Point mutations in a minibinder against a GyrI-like protein

The target was a GyrI-like domain-containing protein from Micrococcales.

Target sequence: MDEIRLMEVVEQPVAAVRARVPVEDLSRCIEQSLRTVLASVSARGARTAGPPFARYRAVAADAVDVEIGFPVDPVVEDSGEVISSTLPAARVVEAIHRGPYDHLAGAYAEIERWMFDHHLTPSEEMWEVYEAGPESDPDPNTWRTRIVWPTVALMLTERNPS

Starting binder sequence: DRFARFFGSLRTVVILILIRFYSTVFFRYARSNDDDEARAEMRRLFRKYLRLIEDNDDDDEALALLREFIEEMEEVVDEAR

A model of the two together, with the target as the first chain:
């Protein structure tokens, strides 16, 4: 896993689908939502402005509340189940995981320890950006997943020393 | 199909959800509470269930383990109140 960083991200307009689904349906939900968003963006003459993301808004015993889609340029209006939304401007902990998805648990364990050691509290929401995946190359060793985790910290006075 | 089998397996999804739930509950609890024993128990539960799920090839068992973990985490939070 690449080095964990604390950094500032800017607001990112997105086109997305929101869903609340059982855990066993999450993979299918992500797949279908990405297809739906892509078709909608194309039909409206807009373009994706980056790789797909999944934003985890809440997790409960029986369901996952998720927002799934693509950055867009220009901003699109709501249409059917596709909404205009944003990934927020925030101070985030960011890490890049390289390789198969079934090794993500170790990456998240490292991030949790890093945040604890740096006195950072993550937001309840966070997102993953799938910069390279099965759609780009069947070899899982080429895949990259960017983990973006906003912190709940005092703003400028709580910045990690550089 | 560009997006078919996005995560490859249900076990992988279960592990990702385990991590999300743990992080949400642990950090929400740690933000508002000073109980070191509860935090240590939450970490112990997380490591236990992560290992059990990683070592498990059965999808129904992986889902059952996730539900058990969630119930035990909720019990730790309830007892600490």
């Amino acid at each position: 896993m690449d080095e964990i960083r604390l950094m500032e991200v800017v607001e990112q307009p997105v086109a997305a689908v929101r869903a609340r689904v059982p855990v066993e349906d999450l993979s299918r939900c992500i797949e279908q939502s990405l297809r739906t968003v892509l078709a909608s963006v194309s039909a409206r003459g807009a373009r994706t402005a980056g790789p797909p993301f999944a934003r985890y808004r809440a997790v409960a015993a029986d369901a996952v509340d998720v927002e799934i889609g693509f950055p867009v340029d220009p901003v699109v209006e709501d249409s059917g189940e596709v909404i205009s939304s944003t990934l927020p401007a925030a101070r985030v902990v960011e890490a890049i995981h390289r390789g198969p998805y079934d090794h993500l648990a170790g990456a998240y364990a490292e991030i949790e320890r890093w945040m604890f050691d740096h006195h950072l509290t993550p937001s309840e929401e966070m997102w993953e950006v799938y910069e390279a995946g099965p759609e780009s190359d069947p070899d899982p060793n080429t895949w990259r997943t960017r983990i973006v985790w906003p912190t709940v910290a005092l703003m400028l006075t709580e910045r990690n020393p550089s | 199909d560009r997006f078919a089998r996005f995560f490859g397996s249900l076990r992988t999804v279960v592990i990702l959800i385990l991590i999300r739930f743990y992080s949400t509950v642990f950090f929400r609890y740690a933000r508002s509470n000073d109980d070191d024993e509860a935090r240590a128990e939450m970490r112990r539960l997380f490591r236990k269930y992560l290992r059990l799920i990683e070592d498990n090839d059965d999808d129904d068992e992986a889902l059952a383990l996730l539900r058990e973990f969630i119930e035990e985490m909720e019990e730790v939070v309830d007892e600490a109140r």

All structures and binding outcomes described here were predicted computationally, not measured.

The first step was Arg31→Phe in binder helix 2, where the arginine lay against target Val152. By prediction, the variant should bind as well as the starting design, which remained the running best. The phenylalanine met target Thr121 instead, apparently an even trade of contacts.

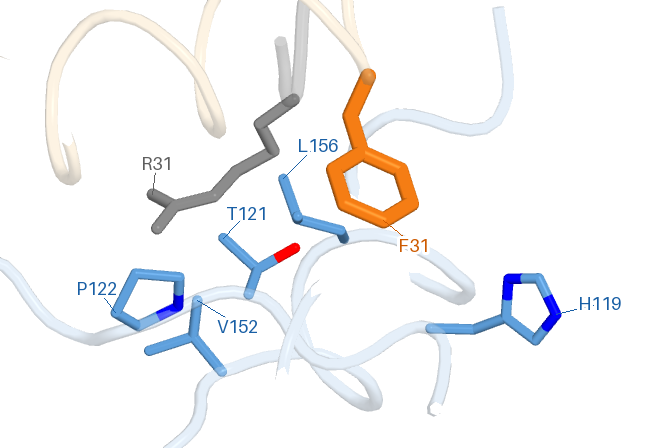
Binder Arg31→Phe, with the old side chain in gray, the new one in orange, and target residues including Thr121 and Val152 in blue. Each close-up shows one of several predicted models, with close polar atoms joined by dashes; the discussion ignores those that don't recur across predictions.

Phe6→Asn changed a binder helix 1 residue that touched target Glu31, Leu34 and Tyr130. One would expect this variant to bind more weakly than the running best, and it was dropped. The asparagine only grazed target Tyr101 and Trp143. Binder Arg5 gained a hydrogen bond to target Tyr101 and a salt bridge to Glu135, but these seemingly could not replace the surface buried by the ring.

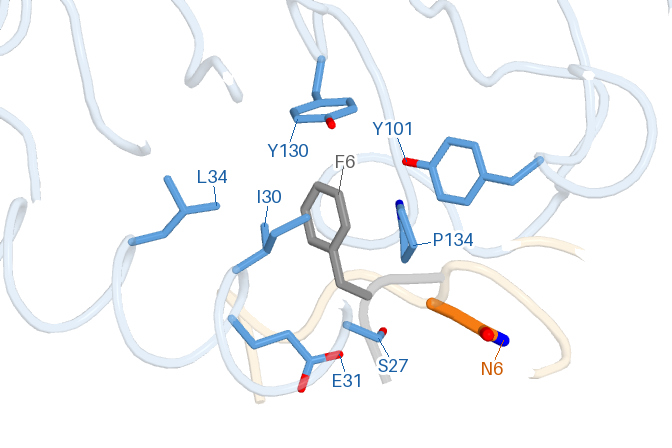
Binder Phe6→Asn near target Glu31, Leu34, Tyr101 and Tyr130.

Phe7→Val altered the neighboring binder ring, which rested on target Ser27, Ile30, Tyr101 and Tyr130. Predicted binding was less strong than for the running best, so Phe7 stayed. Valine kept Ser27 and Ile30 but reached neither tyrosine, suggesting that this site needed size or aromatic character as well as hydrophobicity.

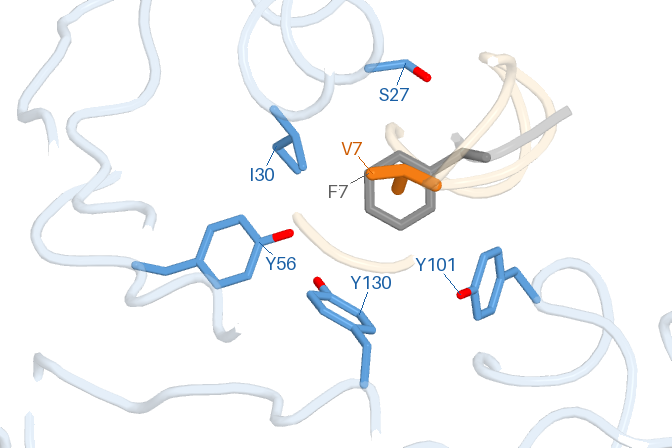
Binder Phe7→Val with target Ser27, Ile30, Tyr101 and Tyr130.

Leu16→Gly, in binder helix 2, replaced a side chain touching target Leu104 and Tyr108. As modelled, the variant should bind as well as the running best, and it was not adopted. Glycine made no lasting contact, while binder Phe26 picked up target Phe116. The contacts did not clearly explain why losing the leucine cost so little.

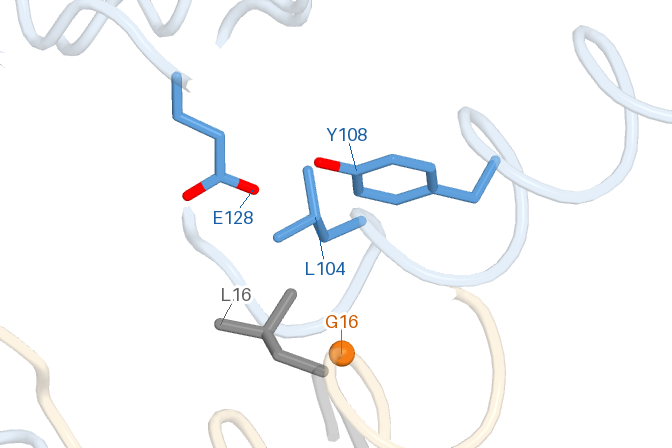
Binder Leu16→Gly beside target Leu104, Tyr108 and Glu128.

The next step, Ile19→Met, fell where binder helix 2 met target Ala105 and Tyr108. One would expect binding just as tight as that of the running best, which stood. Methionine touched the same pair, so one flexible or branched hydrophobic chain probably served much like the other.

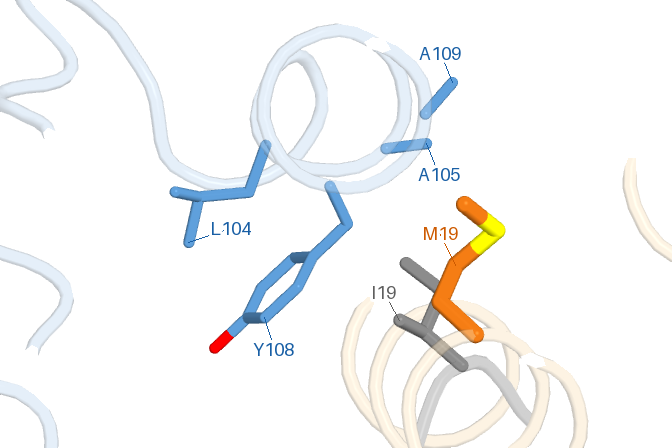
Binder Ile19→Met facing target Ala105, Tyr108 and Ala109.

Ile17→Tyr changed a binder helix 2 residue nestled among target Val23, Leu26, Val59 and Val64. Computed binding was about as strong as for the running best, and isoleucine was retained. Tyrosine kept Val23 and Val64 and hydrogen-bonded to the target backbone at Ala60 and Ala61. That gain may have been offset by reduced nonpolar contact and a lost hydrogen bond between binder Arg20 and target Tyr108.

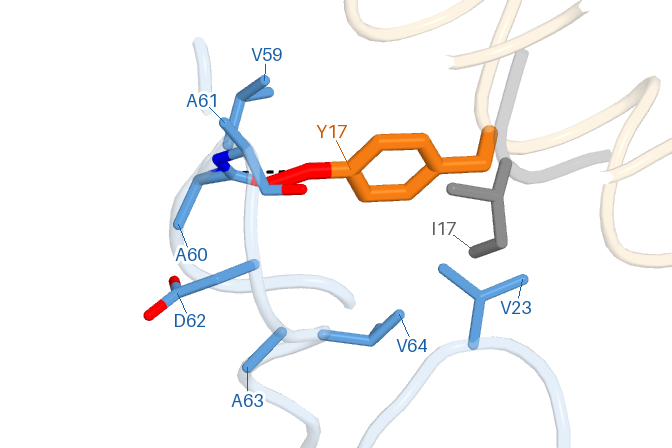
Binder Ile17→Tyr among target Val23, Val59, Ala60, Ala61 and Val64.

Tyr22→Trp enlarged a binder helix 2 ring that leaned on target Glu112. According to the prediction, this variant should match the running best, and it was set aside. Tryptophan kept the contact and added a hydrogen bond to Glu112, perhaps worth little because water competes for such partners.

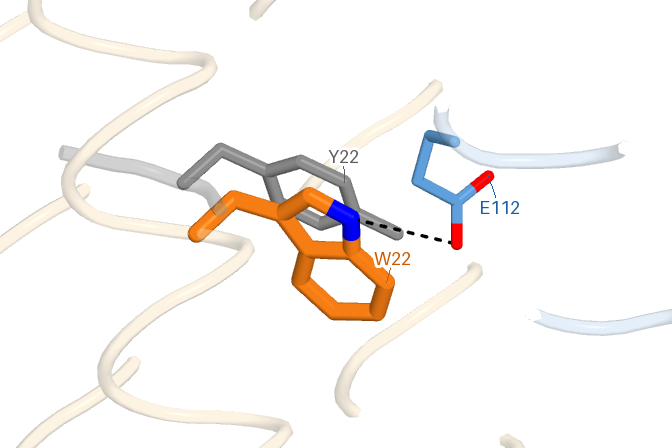
Binder Tyr22→Trp next to target Glu112.

Ile70→Val shortened a binder helix 4 side chain touching Ala61 in a target loop. One would expect this variant to bind just as tightly as the running best, which was unchanged. Valine still reached Ala61, so the extra carbon appeared dispensable.

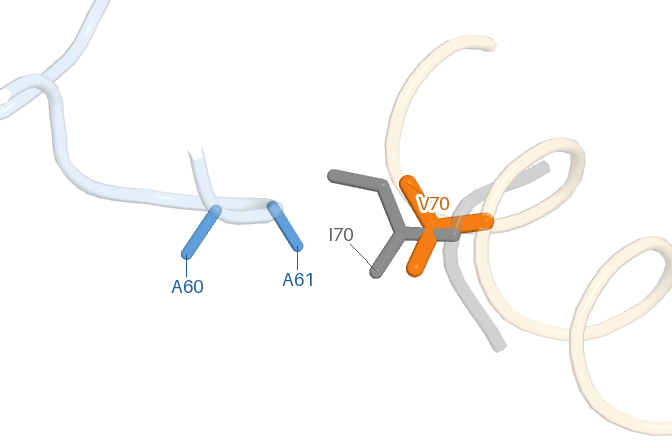
Binder Ile70→Val with target Ala60 and Ala61.

Asp1→Leu replaced the binder's N-terminal residue, which formed a salt bridge with target Arg35. Modelled binding was level with the running best, and the mutation was not kept. Leucine settled against target Leu38, and this nonpolar contact may have stood in for the charge pair, or neither mattered much.

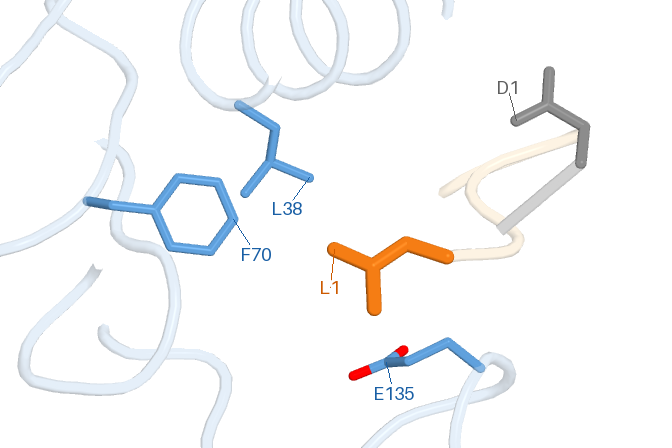
Binder Asp1→Leu near target Leu38, Phe70 and Glu135, with the old binder overlaid on the new pose.

Leu50→Ile lay in binder helix 3, at a position without persistent target contact. By prediction, the variant should bind as well as the running best, which again stood. Isoleucine did not engage the target either, the likely reason this conservative swap made little difference.

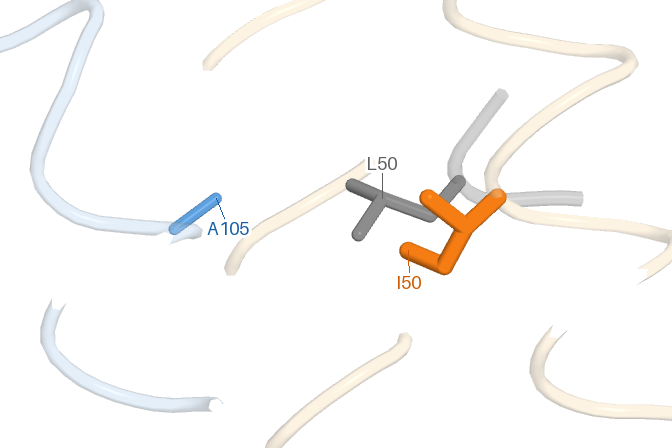
Binder Leu50→Ile shown with target Ala105.

Phe6→Glu returned to the binder helix 1 ring that contacted target Glu31, Leu34 and Tyr130. One would expect weaker binding than for the running best, and the variant was discarded. It could not be placed reliably on the target, so its contacts were unknown. As with asparagine, loss of the ring was a plausible cause, possibly compounded by a negative charge near target Glu31.

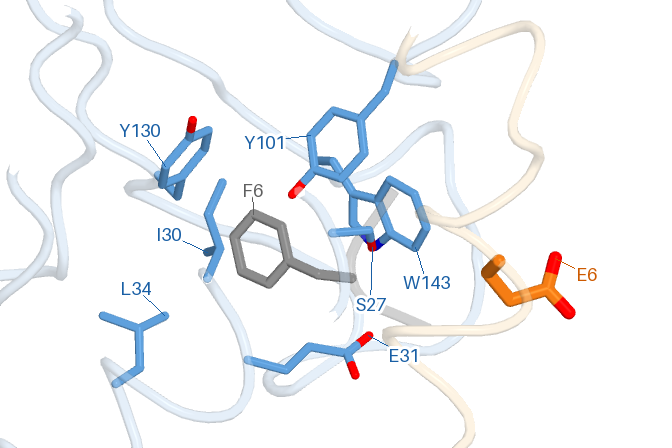
Binder Phe6→Glu near target Glu31, Leu34 and Tyr130, with the variant overlaid on the earlier design's pose.

Val13→Gln changed a binder helix 2 residue that touched target Leu26. Predicted binding was far stronger, and the variant became the running best. Glutamine formed a hydrogen bond with target Ser27. Elsewhere, binder Phe6 gained target Gly133 and Trp143, and binder Ser9 made a backbone hydrogen bond to target Asp102, although binder Phe3 left target Arg35 and binder Leu66 left target Val23. The longer, polar side chain probably suited the serine hydroxyl and may have helped seat the neighboring segment.

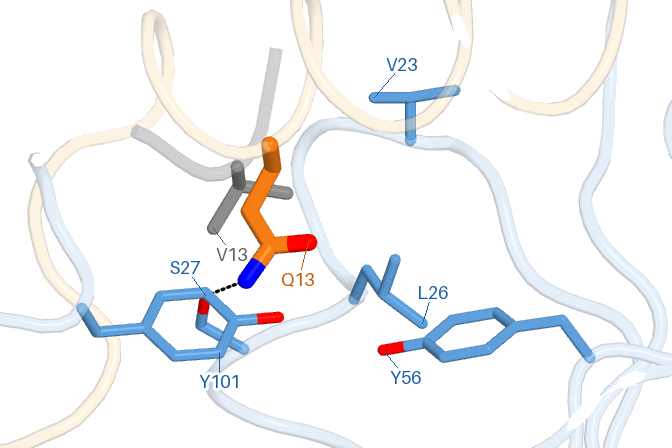
Binder Val13→Gln with target Leu26, Ser27 and Tyr101.

On that background, Phe27→Tyr added a hydroxyl to a binder helix 2 ring lying against target Glu112, Met115, Phe116, Thr121 and Pro122. As computed, the variant should bind as well as the running best, and Phe27 stayed. Tyrosine held only Thr121 and Pro122, while binder Arg20 gained target Met126, which may have compensated.

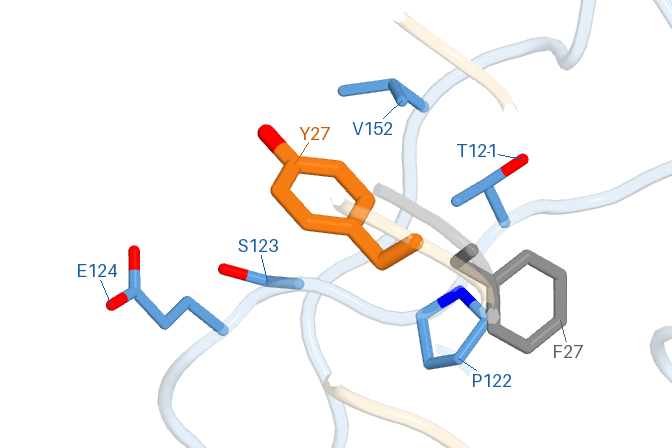
Binder Phe27→Tyr near target Thr121, Pro122 and Glu124, with the old binder overlaid on the new pose.

Ser23→Ile replaced a small binder helix 2 residue in contact with target Trp149. One would expect this variant to bind more tightly than the running best, and it was carried forward with Gln13. Isoleucine kept Trp149 and also reached target Tyr108, Glu112 and Pro122. The larger hydrophobic side chain probably filled space that serine had left open among these residues.

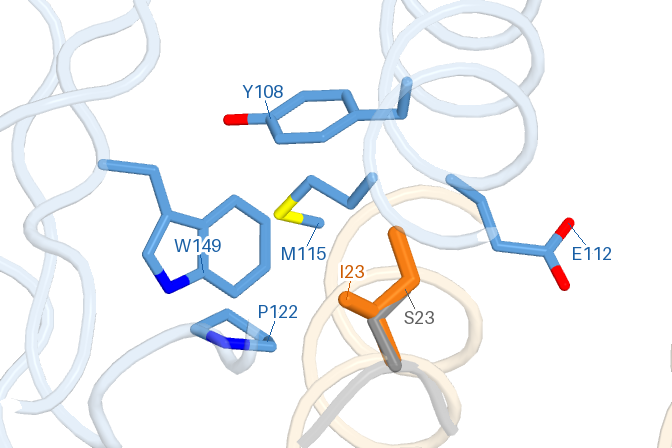
Binder Ser23→Ile among target Tyr108, Glu112, Pro122 and Trp149.

Ile19→Tyr revisited the binder helix 2 position facing target Ala105 and Tyr108. Computed binding was stronger than for the running best, so Tyr19 joined Gln13 and Ile23. Tyrosine preserved both contacts and extended to target Ala109. Since methionine had brought no gain on the earlier background, the benefit likely came from a broad, flat ring covering the small alanines of this target helix, though contacts also shifted elsewhere.

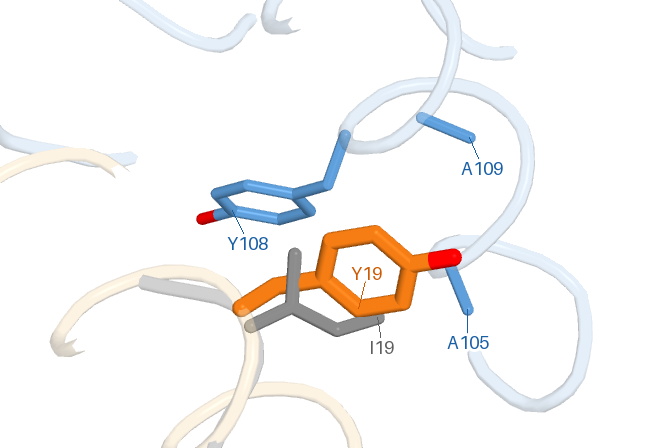
Binder Ile19→Tyr facing target Ala105, Tyr108 and Ala109.

Glu71→Trp altered a binder helix 4 residue that only brushed target Ala61. By prediction, the variant should bind as well as the running best, and it was not taken up. Tryptophan found no stable partner on the target, so its bulk presumably lay outside the interface.

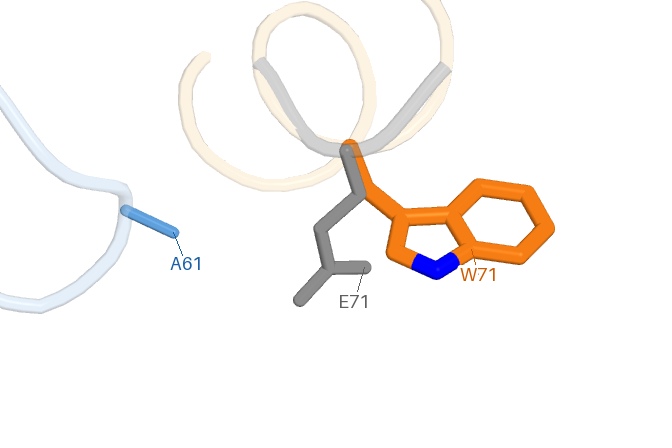
Binder Glu71→Trp shown with target Ala61.

Phe3→Ser replaced a binder helix 1 ring resting on target Glu31 and Leu34. Modelled binding was about as strong as for the running best, which kept Phe3. Serine made no consistent target contact, suggesting that this ring mattered less than those at binder positions 6 and 7.

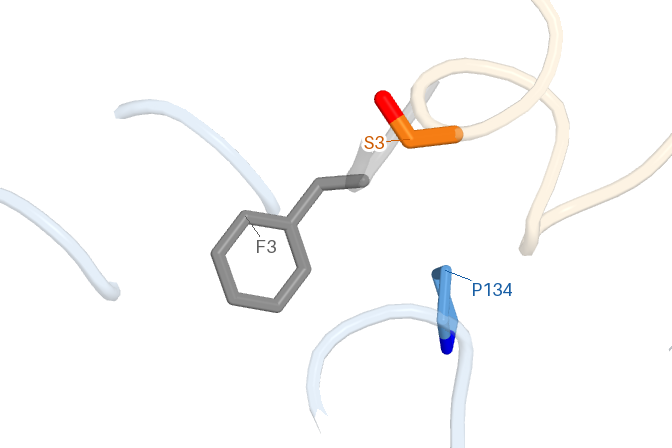
Binder Phe3→Ser near target Pro134, with the old binder overlaid on the new pose.

The overall best design carried Val13→Gln/Ile19→Tyr/Ser23→Ile. It was predicted to bind far more tightly than the start, with a confidently modelled interface.

Final binder sequence: DRFARFFGSLRTQVILILYRFYITVFFRYARSNDDDEARAEMRRLFRKYLRLIEDNDDDDEALALLREFIEEMEEVVDEAR

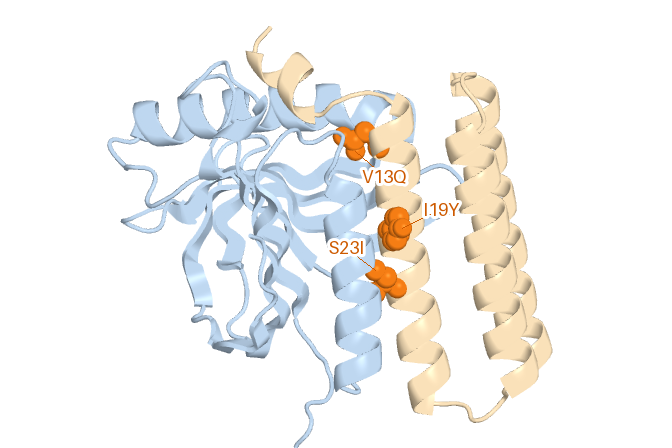
The whole final complex, with the target in pale blue, the binder in pale orange, and the mutated side chains as orange spheres.

The predictions favored aromatic rings at binder positions 6 and 7, against the target patch around Tyr101 and Tyr130. Along binder helix 2, they favored a hydrogen-bonding glutamine at 13 for target Ser27, a broad ring at 19 over target Ala105, Tyr108 and Ala109, and a branched hydrophobic residue at 23 beside target Trp149. Binder Arg20 formed a salt bridge with target Glu128 in both the starting and final designs, but was never varied.

The changes to avoid, by these predictions, were polar or acidic replacements at binder position 6 and a smaller side chain at 7. The mutations tried at positions 1, 3, 16, 17, 22, 27, 31, 50, 70 and 71 left predicted binding about the same, even where they added a hydrogen bond or hydrophobic bulk.